User: What is the target, and where does the binder sit on it?

Advisor: The target is a protein annotated as acyloxyacyl hydrolase from Thalassotalea sp. PS06, possibly a single domain of it. The site combines strand residues, including several aromatic and polar ones, with neighbouring loops. No experiment stands behind the structures or outcomes here; all are computed predictions.

User: The target sequence is: MLVGKIRQYYSLRTTITCFSLFVCSGAAALDHNVSLSYSYPSAVQNIDIEKVELTYSTSDYSISEYLPIYLYPLLNIGQLQTSGGDGEILGAGGGVNYYLNYSLRLFGEGGVYWLSNYEFGEPGVAFKDYGGPIQFYYKVGSSFALSKDIEVGLAYQHMSNANRYDINPALNSIQLSFQYSF

The starting design, a 68-residue minibinder, is: MSEEELTLEELVQKYIAEYPELLFDPDFNEVALKIKFMDKEDFDEELDAEYRRRLRETARRIARRRGQ

How do they meet?

Advisor: The site includes target Y70, Y99, N101 and S147 in strands, and D31, D60, P68, Y102, S103 and K148 in loops. Target Y102 is surrounded by V12, Q13 and I16 from binder helix 1 and N29, A32, L33 and K36 from helix 3. Binder L23, in helix 2, lies against target N101 and S103, while binder F37 meets target D60, Y70 and Y99.

User: The first round is Q13M/L23F/K36E. What happens?

Advisor: It ranks far worse than the start, which remains the running best. Binder Q13 had hydrogen-bonded to target Y102, L23 had rested against N101 and S103, and K36 against Y99 and Y102. The variant has no reliable placement. Lost hydrogen bonding, added bulk or reversed charge could each contribute.

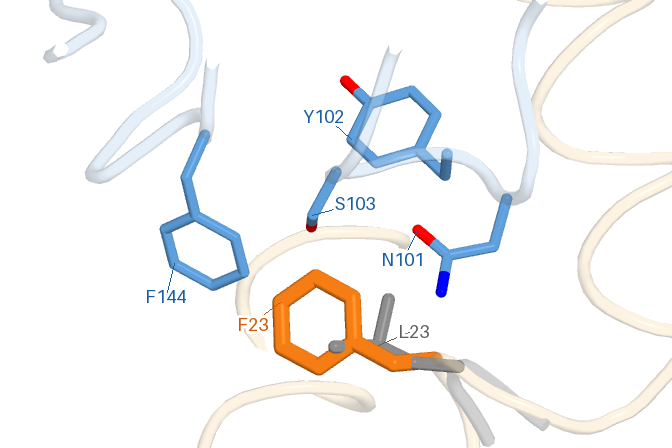
L23F, with the variant overlaid on the earlier pose, near target N101, Y102, S103 and F144; old side chains are gray, new ones orange and target residues blue. The close-ups each come from a single predicted structure, whose polar contacts are dashed; the text goes by what most predictions agree on, which may be fewer bonds.

User: What about F37H, in helix 3?

Advisor: The predicted effect is positive, and this becomes the running best. Histidine keeps the phenylalanine's contacts with target D60, Y70 and Y99 and adds a hydrogen bond to D60. A polar ring plausibly suits a spot where tyrosines adjoin a carboxylate. Binder K40 also gains a salt bridge with target D31.

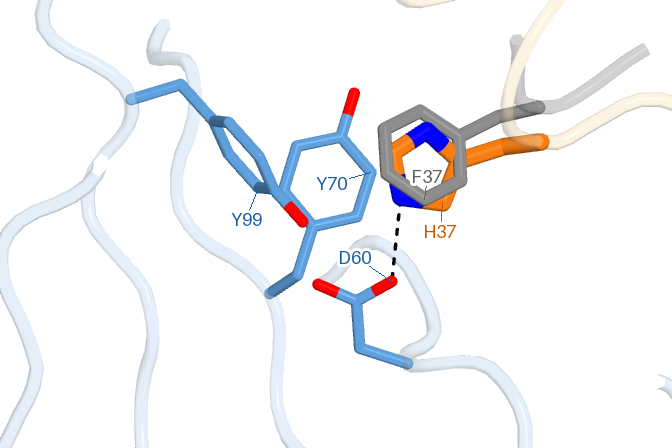
F37H with target D60, Y70 and Y99.

User: With H37 in place, how does L23V/L33I do?

Advisor: It ranks worse and is dropped. Binder V23 keeps the backbone hydrogen bond to target N101 but loses leucine's packing against N101 and S103. Binder I33 holds on to target Y99 and trades Y102 for Y70 and N101, while binder Q13 loses touch with target S147. This round cannot separate the substitutions.

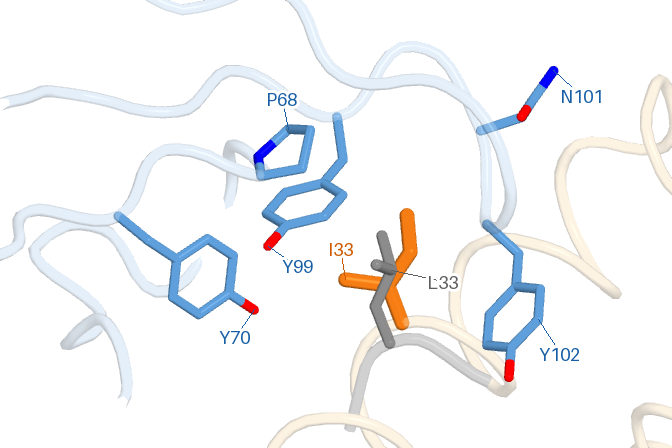
L33I with target P68, Y70, Y99, N101 and Y102.

User: And L23V alone?

Advisor: By the model, it is less likely to bind than the running best, so L23 stays. Valine only grazes target N101 and S103, suggesting that leucine's extra reach matters. This substitution could account for the previous setback, leaving the effect of L33I unresolved.

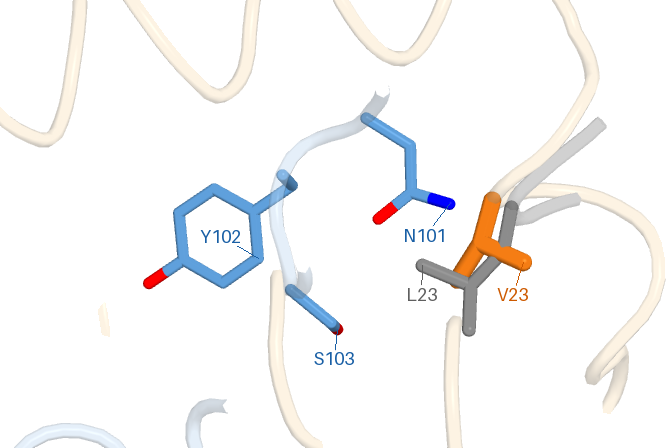
L23V with target N101, Y102 and S103.

User: What does E41A do?

Advisor: It ranks about the same and is not kept. Binder E41, in a loop, only brushes target A28 and A29, and alanine makes no lasting contact. There seems to be little to lose here.

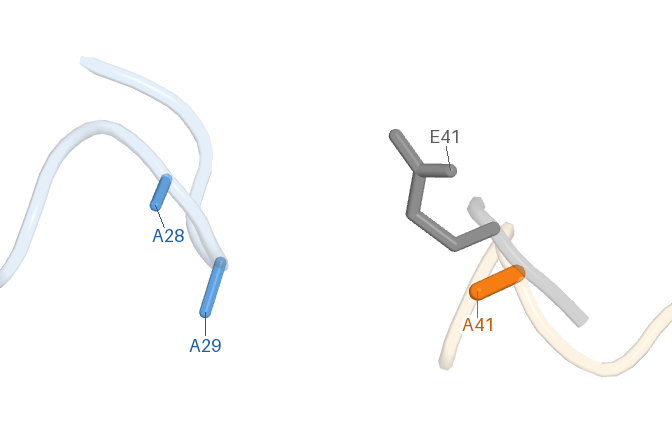
E41A with target A28 and A29.

User: How about E9I/V12I, in helix 1?

Advisor: The pair ranks better and joins the running best. Binder E9 had hardly reached target K148, whereas I9 rests against it, probably using the lysine's hydrocarbon stretch. Binder I12 meets target Y102 as valine did, with one more carbon. Fuller nonpolar contact may explain the gain, which comes even though binder Q13 loses its hydrogen bond to Y102. Neither substitution can be credited alone.

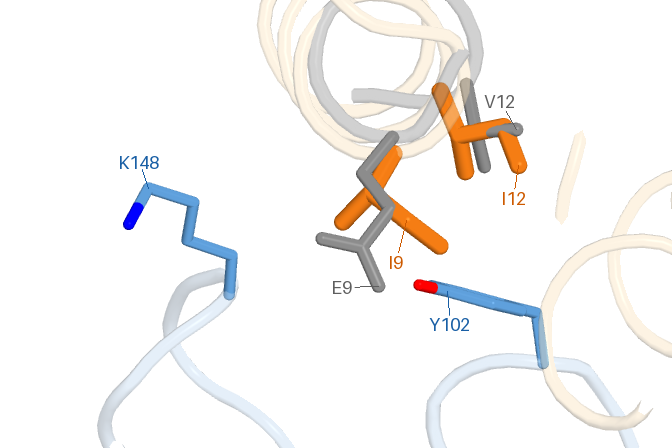
E9I/V12I with target Y102 and K148.

User: What comes of Q13N/D42N/F43L?

Advisor: The model makes this design more likely to bind, and all three substitutions carry forward. Binder Q13 had lain against target S147 and K148. The shorter asparagine stays against K148 and hydrogen-bonds to its backbone. That is a plausible source of the gain, but binder loop positions 42 and 43, without persistent target contact before or after, could act indirectly.

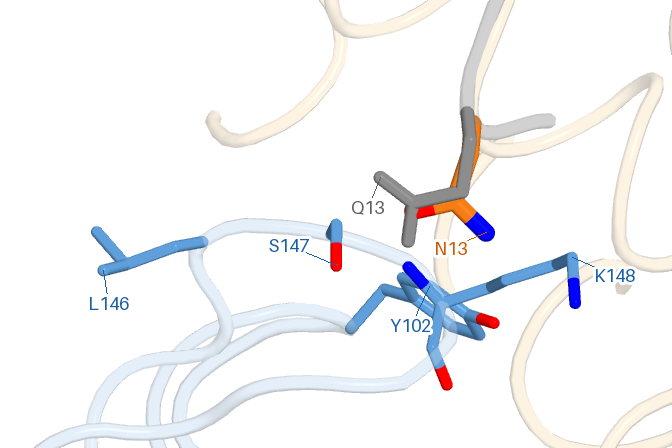
Q13N with target Y102, L146, S147 and K148.

User: What if H37F restores the original ring?

Advisor: The predicted effect is negative, so H37 stays. Phenylalanine still contacts target D60, Y70 and Y99 but cannot hydrogen-bond to D60. Histidine is thus favored in two backgrounds, which supports a role for that bond.

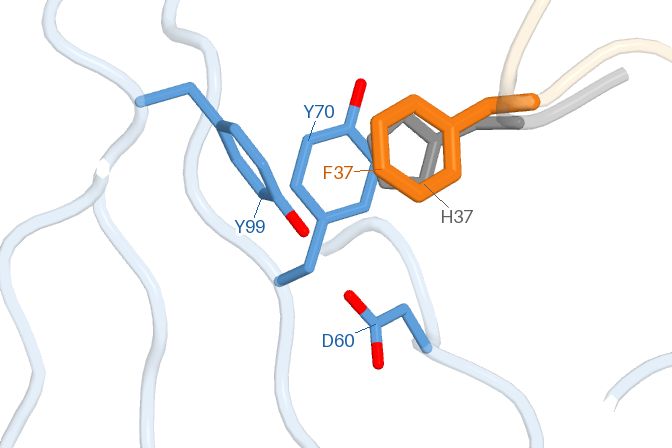
H37F with target D60, Y70 and Y99.

User: And E10D, in helix 1?

Advisor: The predicted effect is neutral, and the running best keeps E10. Binder E10 leans against target K148, while aspartate forms a salt bridge with it. The contacts do not explain why this brings no gain, though exposed ion pairs often contribute little.

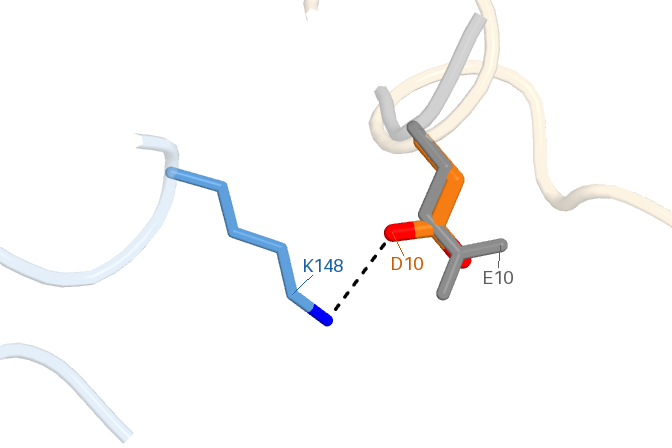
E10D with target K148.

User: How does N29Y fare?

Advisor: It ranks far worse and is discarded. Binder N29 had nestled against target N101 and hydrogen-bonded to the backbone of Y102. With tyrosine, the model cannot place the binder with confidence. A large ring probably cannot reproduce the small amide's close polar fit.

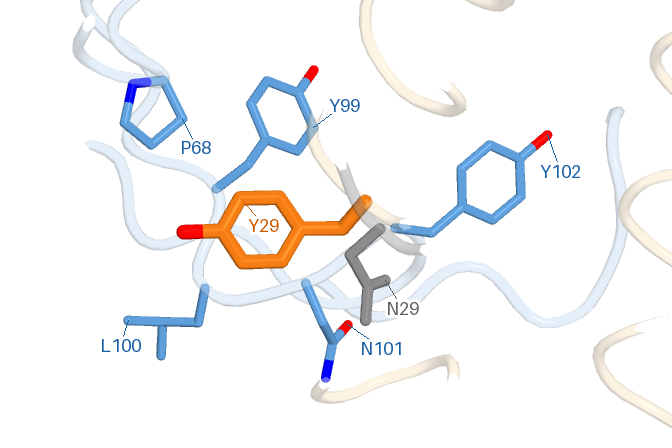
N29Y with target P68, Y99, L100, N101 and Y102.

User: What about K36V?

Advisor: This variant is much less likely to bind, by the model, and K36 stays. The binder's lysine had stretched along target Y99 and Y102; with valine, no dependable binding arrangement emerges. Valine lacks both the reach and the positive charge that can suit aromatic rings, and it is less favorable in a helix.

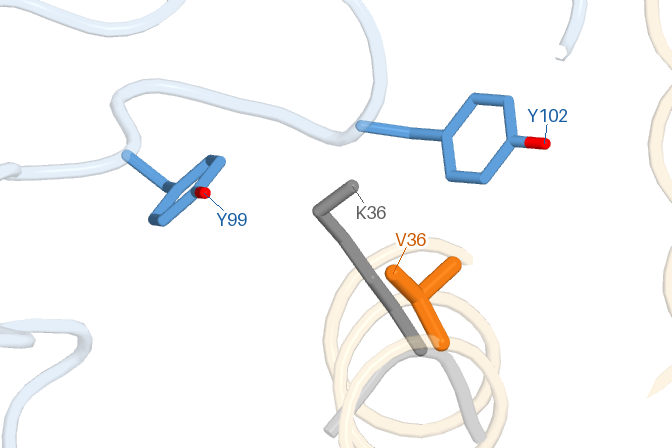
K36V with target Y99 and Y102.

User: What happens with I16T/L33Y?

Advisor: The predicted effect is strongly negative, leaving the running best unchanged. Binder I16 had contacted target Y102, and L33 both Y99 and Y102. The variant's position is uncertain. Threonine offers less nonpolar surface and tyrosine may crowd the interface, but either or both could be responsible.

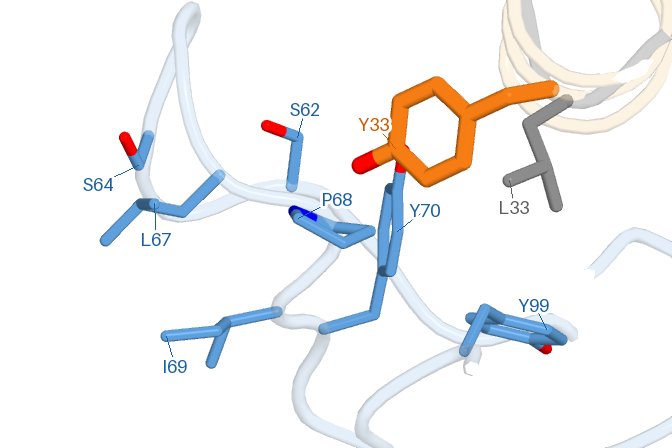
L33Y, with the variant overlaid on the earlier pose, near target S62, S64, L67, P68, I69, Y70 and Y99.

User: And I12K/K36Y/K40E?

Advisor: It ranks far worse, with no trustworthy docking, and is set aside. A charge replaces binder I12 beside target Y102, and a bulky ring replaces binder K36 beside Y99 and Y102. Binder K40, by now only skimming target D31, takes on the same charge as that aspartate. Any of these could hurt.

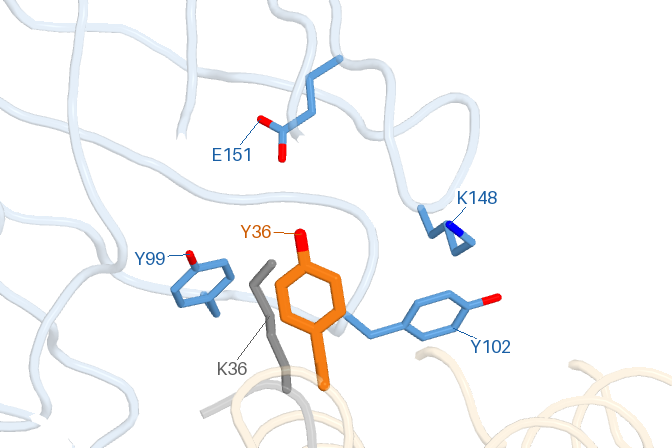
K36Y with target Y99, Y102, K148 and E151.

User: How does K36Q compare with the running best?

Advisor: It ranks far worse, so lysine remains. Glutamine keeps contact with target Y102 but loses Y99, and a new hydrogen bond from binder N13 to Y102 does not compensate. Together with K36V, this suggests that the position needs lysine's length, its charge or both.

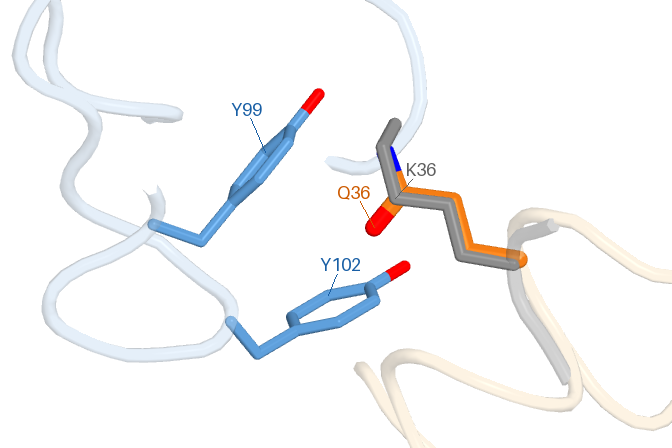
K36Q with target Y99 and Y102.

User: What does E10A/L33F/K40R do?

Advisor: By the model, it is far less likely to bind, and it is not kept. Binder E10 had touched target K148, L33 had sat against Y99 and Y102, and K40 had been marginally near D31. The new complex is too uncertain to read contacts from. Crowding at position 33 would fit the round containing L33Y, but neither aromatic appears alone.

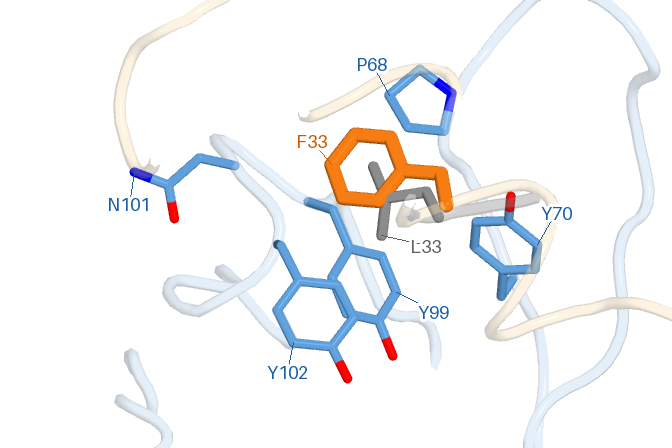
L33F, with the variant overlaid on the earlier pose, near target P68, Y70, Y99, N101 and Y102.

User: Which design is best overall?

Advisor: The one carrying E9I/V12I/Q13N/F37H/D42N/F43L ranks far better than the start and has a confidently predicted interface. Its sequence is: MSEEELTLIELINKYIAEYPELLFDPDFNEVALKIKHMDKENLDEELDAEYRRRLRETARRIARRRGQ

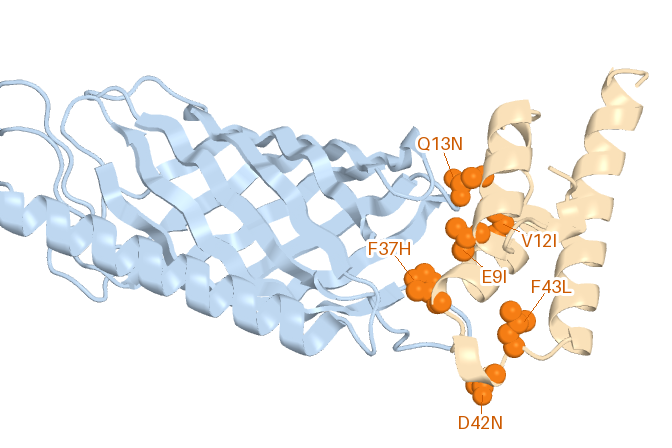
The whole final complex, with the target pale blue, the binder pale orange and side chains that differ from the start as orange spheres.

User: So what does this target want from a binder?

Advisor: The predictions favor enclosing target Y102 with aliphatic side chains, here binder I12, I16, A32 and L33, with L33 also reaching Y99. The clearest preferences, from single substitutions, are for lysine at binder position 36 across target Y99 and Y102, asparagine at 29 against the Y102 backbone, leucine at 23 against N101 and S103, and histidine at 37 to hydrogen-bond with D60. Near target K148 they favor binder I9 and N13, though each arrives with other substitutions. Glutamate and aspartate serve about equally at position 10, and E41 seems dispensable.

The predictions argue against replacing binder K36 with a shorter, neutral residue, shortening L23, putting a large ring at 29 or removing the polar ring at 37. Aromatics at 33 also look risky, although that evidence comes only from combined substitutions.